# Nanobody variants against a DUF2513 domain-containing protein

The target is a DUF2513 domain-containing protein, possibly a single domain of it.

Target sequence: MKLNYDCIRDILLTVESLDRIDSSVYLDDYKKYKLLEKYSNDEIQYHSIKLIQEEYVQGLKVSGSDITNAIFMEDLTWKGHELLNDIRSESVFKETKTKVINSIGTVSLSIFQQLAVDIAMKTLGLK

Starting nanobody, numbered sequentially rather than by an antibody scheme: EVQLVESGGGLVQPGGSLTLSCAASGFTSSAVFTAWYRQAPGKKRELVAGIDKSGSLYYMDSVKGRFTISRDNAKNSVYLQMNSLRAEDTAVYYCAAHAKEGIKVKRYWGQGTLVTVSS

This is the structural model for those sequences.
Amino acid sequence: MKLNYDCIRDILLTVESLDRIDSSVYLDDYKKYKLLEKYSNDEIQYHSIKLIQEEYVQGLKVSGSDITNAIFMEDLTWKGHELLNDIRSESVFKETKTKVINSIGTVSLSIFQQLAVDIAMKTLGLK
Amino acid sequence: EVQLVESGGGLVQPGGSLTLSCAASGFTSSAVFTAWYRQAPGKKRELVAGIDKSGSLYYMDSVKGRFTISRDNAKNSVYLQMNSLRAEDTAVYYCAAHAKEGIKVKRYWGQGTLVTVSS
Repeated sequence: MKLNYDCIRDILLTVESLDRIDSSVYLDDYKKYKLLEKYSNDEIQYHSIKLIQEEYVQGLKVSGSDITNAIFMEDLTWKGHELLNDIRSESVFKETKTKVINSIGTVSLSIFQQLAVDIAMKTLGLK
Repeated sequence: EVQLVESGGGLVQPGGSLTLSCAASGFTSSAVFTAWYRQAPGKKRELVAGIDKSGSLYYMDSVKGRFTISRDNAKNSVYLQMNSLRAEDTAVYYCAAHAKEGIKVKRYWGQGTLVTVSS
């Protein structure tokens, strides 16, 4: 599945909105979260697993011999906070997506983040 | 208020067995995942075994074939049968329940029970 940068940003924002350390987003209930309800189950699972694997999100992924996945997204890592802050601005995020999608199609999150930083710096007149 | 009470910890020789028990009370909604965690001195707490509300099981790799998690819904209890114990299994074992609170899930902890595997 291709990276959906909107889905990634919406997951990061939803996890950030947790206000207690022992609270989590249980992925089977993702449709109860307003930002996430528009995505398919496959999109939410794919991107949540990727964000946990790449250490943007601290979470629990439980996979048994029964193939059932239980996924709990608990917190943003420091890396996750940095990514979210770099792509939080809607104008920066839209411009970054447009440049990536219309030219290359898809890039890694680290490259997407770097491009968002460059765009934000130009917007602020610092480059 | 969710309350979890562990029991069954103790001192055992390598190769021995113990059964841990966790009695739960005070749930306003069903737990979606109930599990045993452990924490050795100076280490992070790690997930050992778990069971979801559908009965699907999880085991960390190092305990597969040696540990068995089970549930008795009538007693609202979860058990961890630990066989072929090794020195590396020495830890405080915690029962945890992941229970719904509104739209989010909260993890509740028991007090812990000490398991020491030593000759």

All structures and binding effects here are inferred by computation, not observed in experiments.

Trial 1. Predicted binding verdict for valine 32 to tyrosine in the binder: worsened. In the parent sequence, meaning the best design so far, this CDR1 valine rests against the target's Tyr26 and Phe72. The variant cannot be placed reliably on the target, so its contacts are unknown, but a tyrosine ring may be too bulky beside those aromatic residues. Val32 stays.

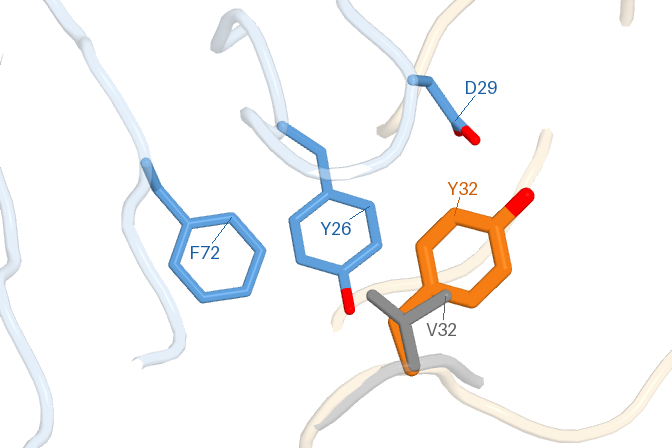
Valine 32 to tyrosine laid onto the parent's pose, with the old side chain in gray, the new one in orange and target residues Tyr26, Asp29 and Phe72 in blue. Throughout, dashed lines are the polar contacts of just the one model drawn; a bond that most other predictions lack is treated as absent in the text.

Trial 2. Computed affinity for the target after lysine 104 to proline: greatly improved. The CDR3 lysine touches the target's Leu18 and forms a salt bridge with its Asp19. Proline keeps the Leu18 contact but gives up the salt bridge, and the binder's Ile103 loses a backbone hydrogen bond to the target's Tyr33. These contacts do not explain the gain, which may come from proline stiffening the loop in a shape suited to binding. Pro104 joins the parent sequence.

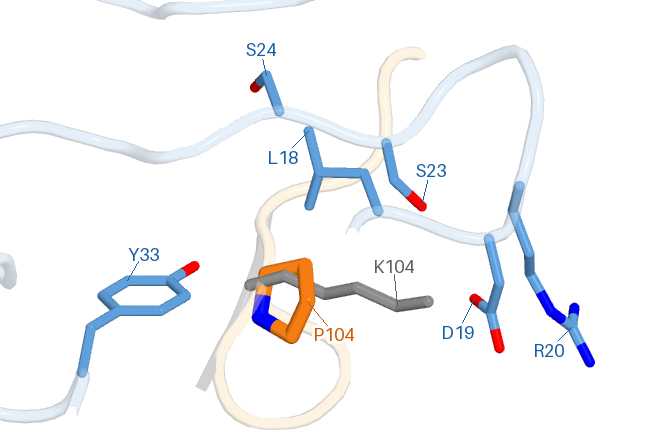
Lysine 104 to proline, with target residues including Leu18, Asp19 and Tyr33.

Trial 3. With proline 104 to serine and valine 105 to isoleucine in place, the binder is predicted to fall far short of the parent sequence. In the parent, Pro104 meets the target's Leu18, while Val105 pairs backbone to backbone with the target's strand residue Ser24 and sits against Tyr26 and Phe72. No dependable bound structure emerges for the variant. Serine may loosen CDR3 and isoleucine may crowd the rings, but their effects cannot be separated. Neither swap is kept.

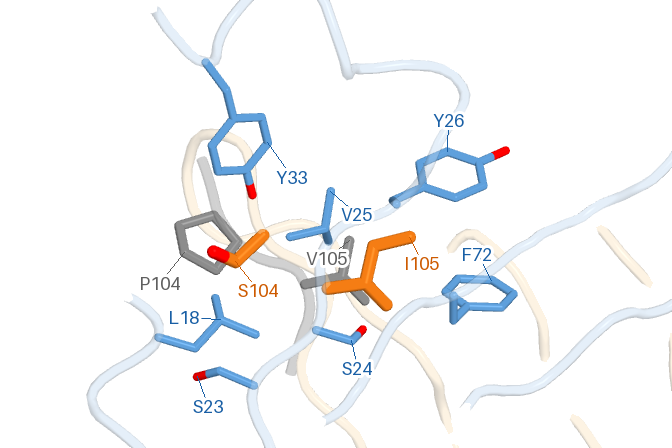
Proline 104 to serine and valine 105 to isoleucine laid onto the parent's pose, near the target's Leu18, Ser24, Tyr26 and Phe72.

Trial 4. Serine 56 to alanine versus the parent sequence: about equivalent in predicted binding. The CDR2 serine only grazes Asp66 in a target loop, whereas alanine leans on the neighboring Ile67. The hydroxyl seems to contribute little, and the small nonpolar contact brings no clear advantage. The parent keeps Ser56.

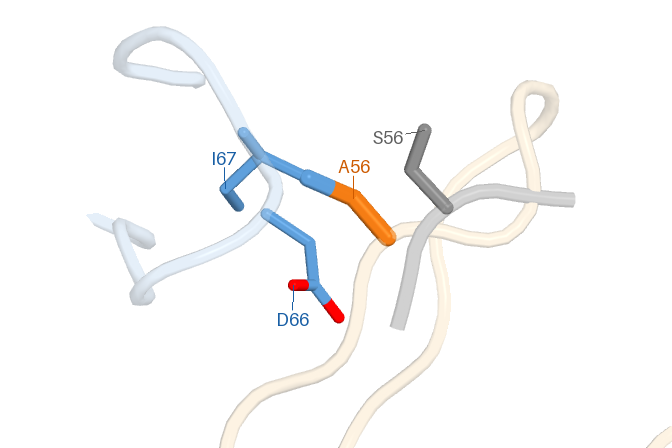
Serine 56 to alanine beside the target's Asp66 and Ile67.

Trial 5. Once tyrosine 58 is swapped to histidine, the binder is expected to grip the target more loosely than the parent sequence does. Both rings at this CDR2 position lie against the target's Val62, and histidine adds a hydrogen bond to the backbone of its Ser63. The smaller, more polar ring may cover the valine less well, and a new hydrogen bond can gain little when it replaces one to water. Tyr58 stays.

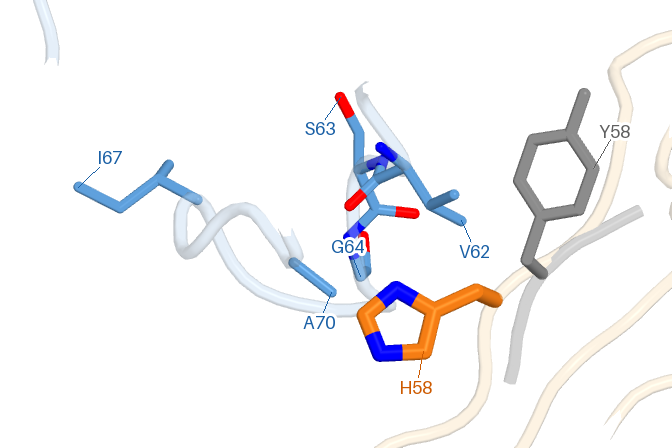
Tyrosine 58 to histidine, with target residues including Val62, Ser63 and Ile67.

Trial 6. Per the model, valine 105 to proline probably lowers affinity for the target sharply. The valine's backbone hydrogen bond to the target's Ser24 and its packing against Tyr26 and Phe72 give way to an uncertain binding arrangement. Proline has no amide hydrogen and restricts the backbone, so it plausibly disrupts the pairing with the target strand, even though it is favored one position earlier. The swap is dropped.

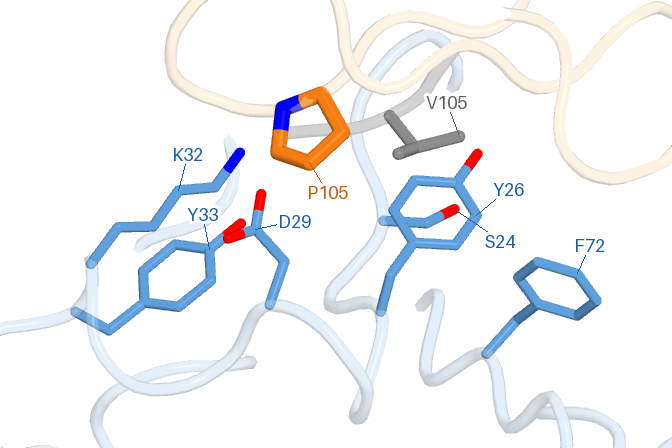
Valine 105 to proline near the target's Ser24, Tyr26 and Phe72.

Trial 7. Predicted binding verdict for histidine 98 to valine in the binder: worsened. Either residue at this CDR3 position contacts the target's Phe72, and the variant even gains packing between binder Pro104 and target Ser23, and between binder Val105 and target Ser24. The contacts therefore do not account for the loss, though a flat histidine ring may suit the phenylalanine better than a short, branched side chain. His98 remains.

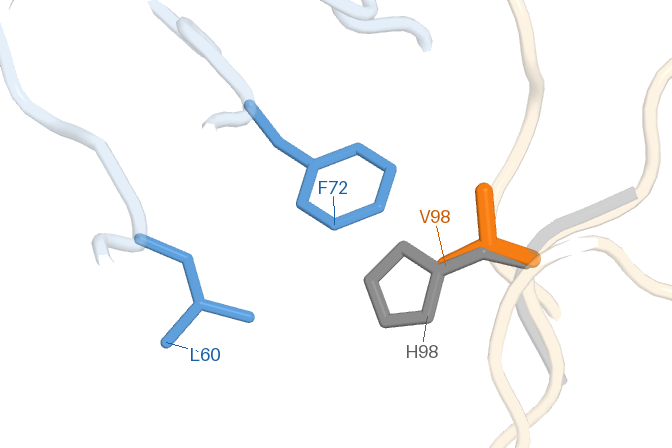
Histidine 98 to valine with the target's Leu60 and Phe72.

Trial 8. Computed affinity for the target after phenylalanine 33 to arginine: greatly reduced. The CDR1 phenylalanine covers Val62 and Phe72, a hydrophobic patch on the target's strands. With arginine, the model finds no convincing placement for the binder. A likely reason is the cost of burying a positive charge against nonpolar side chains. Phe33 is retained.

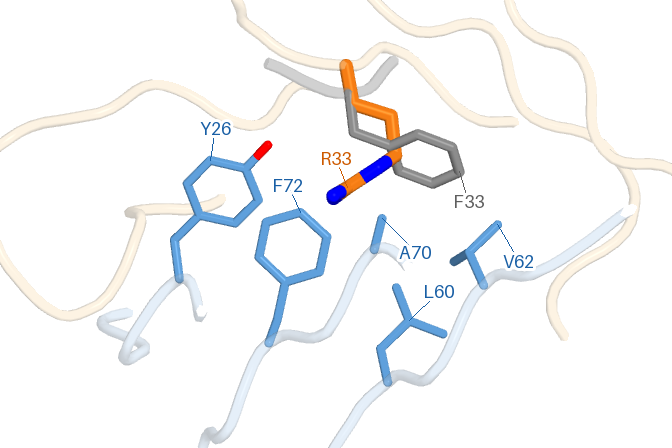
Phenylalanine 33 to arginine laid onto the parent's pose, near the target's Leu60, Val62 and Phe72.

Trial 9. With valine 105 to aspartate in place, the binder is predicted to underperform the parent sequence by a wide margin. Valine holds this part of CDR3 against the target's Ser24, Tyr26 and Phe72, while the variant's position is too uncertain to assign contacts. Aspartate could in principle make the same backbone hydrogen bond, which suggests that a nonpolar side chain beside the target's rings also matters. Val105 stays.

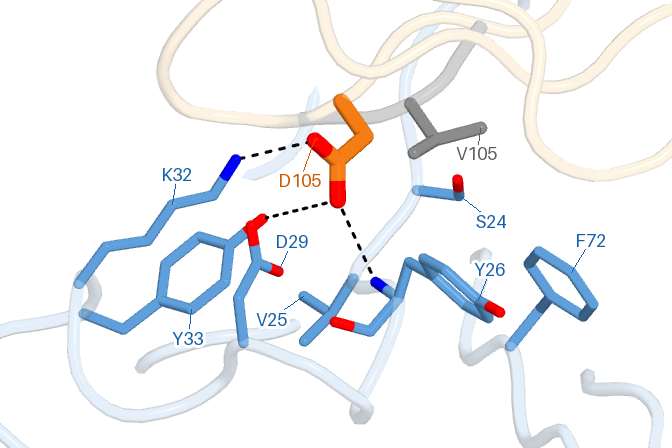
Valine 105 to aspartate, with target residues including Ser24, Tyr26, Asp29 and Phe72.

Trial 10. Phenylalanine 33 to tyrosine versus the parent sequence: weaker in predicted binding. The tyrosine preserves the contacts with the target's Val62 and Phe72 and also reaches Leu60, while binder Val105 gains packing against target Ser24. Despite the wider contact, the hydroxyl may be costly to bury here. That reading fits the larger loss with arginine, and the parent keeps Phe33.

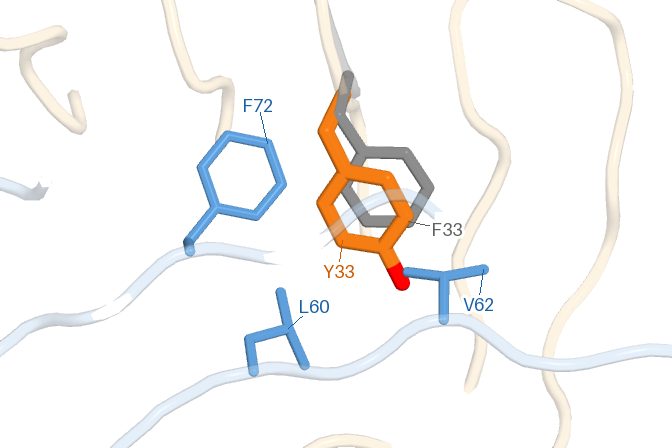
Phenylalanine 33 to tyrosine beside the target's Leu60, Val62 and Phe72.

Trial 11. Once isoleucine 103 to proline and arginine 107 to tyrosine are both made, the binder is expected to hold the target far more loosely than the parent sequence does. In the parent's CDR3, Ile103 lies against the target's Lys32 and Tyr33, and Arg107 makes a backbone-to-backbone hydrogen bond with the target's Asp22 and a salt bridge with its Glu74. The variant yields no trustworthy complex. Tyrosine cannot supply the salt bridge and proline may distort the loop, but either or both could be responsible. Both swaps are discarded.

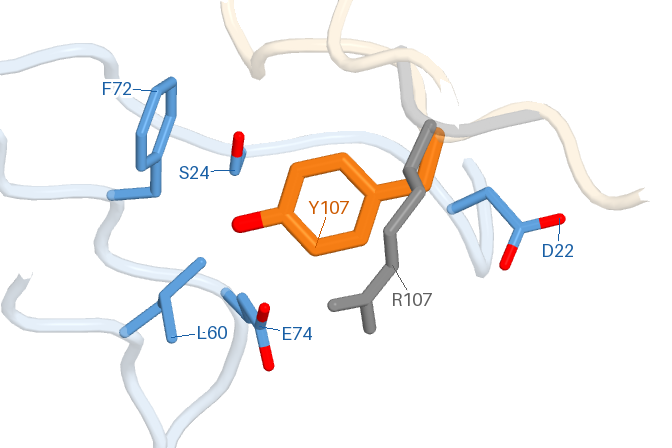
Arginine 107 to tyrosine laid onto the parent's pose, near the target's Asp22, Ser24 and Glu74.

Trial 12. Per the model, proline 104 to glycine together with valine 105 to alanine probably lowers affinity a great deal. The parent residues span the target's Leu18, Ser24, Tyr26 and Phe72, and where their replacements would sit is unresolved. Glycine may make CDR3 too flexible, and alanine may be too small to fill the space by the rings, although this trial isolates neither effect. The parent sequence is unchanged.

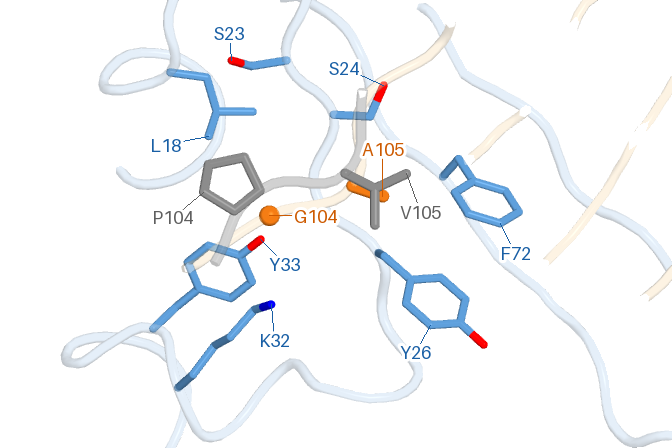
Proline 104 to glycine and valine 105 to alanine, with target residues including Leu18, Ser24, Tyr26 and Phe72.

Trial 13. Predicted binding verdict for isoleucine 103 to methionine in the binder: worsened. Methionine meets the same target residues, Lys32 and Tyr33, and binder Pro104 picks up a contact with target Ser23. Nothing in these contacts explains the decline, but the more flexible methionine may pay a higher price to settle into place. Ile103 stays.

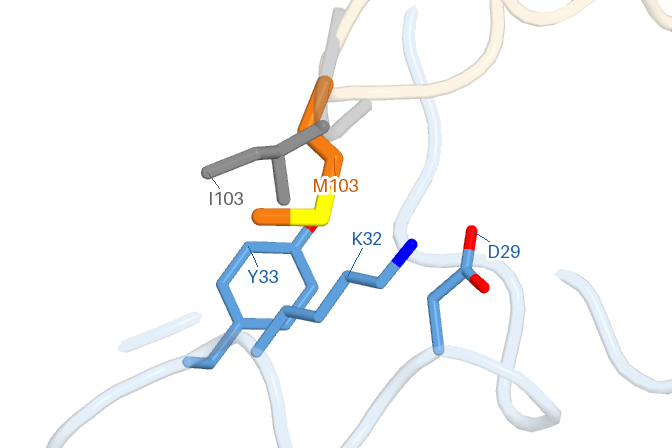
Isoleucine 103 to methionine with the target's Asp29, Lys32 and Tyr33.

Trial 14. Computed affinity for the target after aspartate 52 to phenylalanine and lysine 100 to tyrosine: improved. In CDR2, Asp52 has no lasting contact, whereas Phe52 settles onto the target's hydrophobic Val62, Ala70 and Phe72. In CDR3, Lys100 touches the target's Tyr26 and forms a salt bridge with Asp29, but lies near the like-charged Lys32. Tyr100 instead hydrogen-bonds to Asp29 and packs against both Asp29 and Lys32, and binder Glu101 gains a salt bridge with target Arg20. Better hydrophobic coverage and relief of repulsion may both help, though neither swap can be credited alone. Both enter the parent sequence.

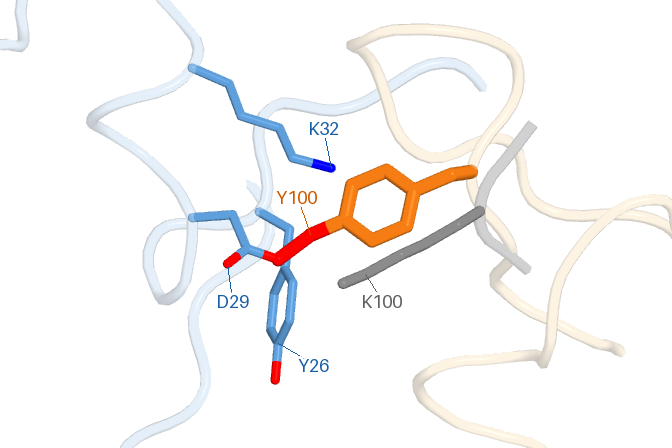
Lysine 100 to tyrosine beside the target's Tyr26, Asp29 and Lys32.

Trial 15. With alanine 31 to isoleucine in place, the binder is predicted to outbind the parent sequence. Neither residue at this CDR1 position touches the target consistently, and the adjacent binder Val32 loses its contact with target Phe72. The contacts leave the gain unexplained, although an indirect effect on the shape of CDR1 is possible. Ile31 is carried forward.

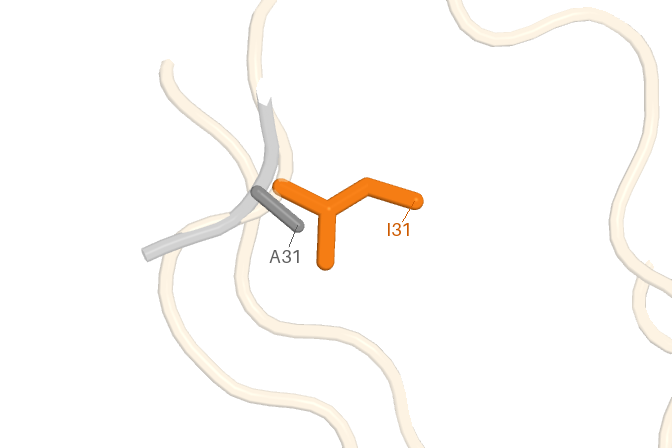
Alanine 31 to isoleucine, with no target residue near enough to be drawn.

Trial 16. Leucine 57 to arginine versus the parent sequence: about equivalent in predicted binding. The CDR2 leucine just brushes the target's Asp66 and Ile67. Arginine only skims Ile67 and forms no salt bridge with Asp66, so this side chain seems too peripheral to matter much. Leu57 stays.

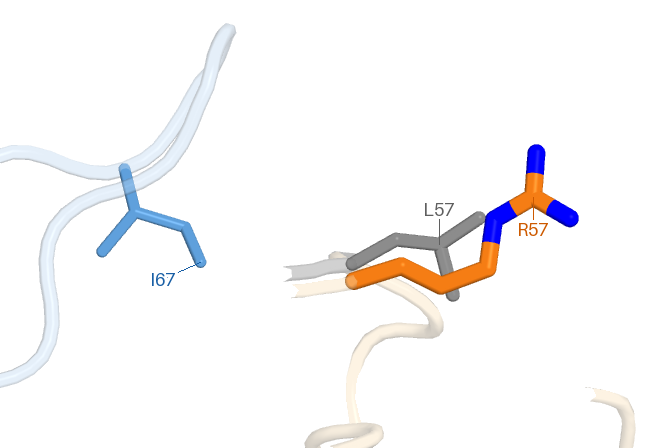
Leucine 57 to arginine near the target's Ile67.

The highest-ranked variant carries alanine 31 to isoleucine, aspartate 52 to phenylalanine, lysine 100 to tyrosine and lysine 104 to proline. It is predicted to bind far better than the starting nanobody, and its interface is modelled with confidence.

Final sequence: EVQLVESGGGLVQPGGSLTLSCAASGFTSSIVFTAWYRQAPGKKRELVAGIFKSGSLYYMDSVKGRFTISRDNAKNSVYLQMNSLRAEDTAVYYCAAHAYEGIPVKRYWGQGTLVTVSS

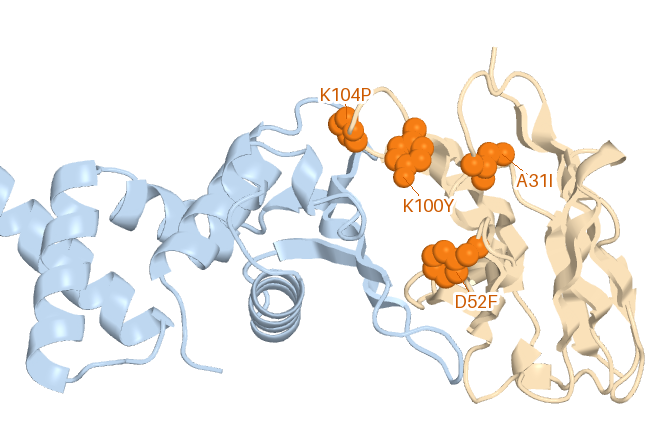
The whole final complex, with the target in pale blue, the binder in pale orange and the side chains that differ from the start as orange spheres.

The predictions favor a binder that covers the target's hydrophobic strand surface, around Val62, Ala70 and Phe72, with rings. The binder's Phe33, Phe52, Tyr58 and His98 do this, while a compact Val32 sits against the target's Tyr26. Isoleucine is preferred to alanine at binder position 31, apparently for indirect reasons.

They also favor a CDR3 whose backbone pairs with the target's Ser24 and Asp22 through Val105 and Arg107, alongside a rigid Pro104 and a branched, nonpolar Ile103. In the best variant, polar partners complete the interface: binder Tyr100 with target Asp29, binder Glu101 with target Arg20, and binder Arg107 with target Asp22 and Glu74.

On the binder, the predictions argue against charge or added polarity at 33, a bulky ring at 32, smaller replacements for the rings at 58 and 98, and methionine at 103. Every variant that replaces Val105, alone or with its neighbor, ranks far lower, whereas positions 56 and 57 tolerate the swaps tried. Added contacts alone are a poor guide here, since several variants gain them and still lose predicted affinity.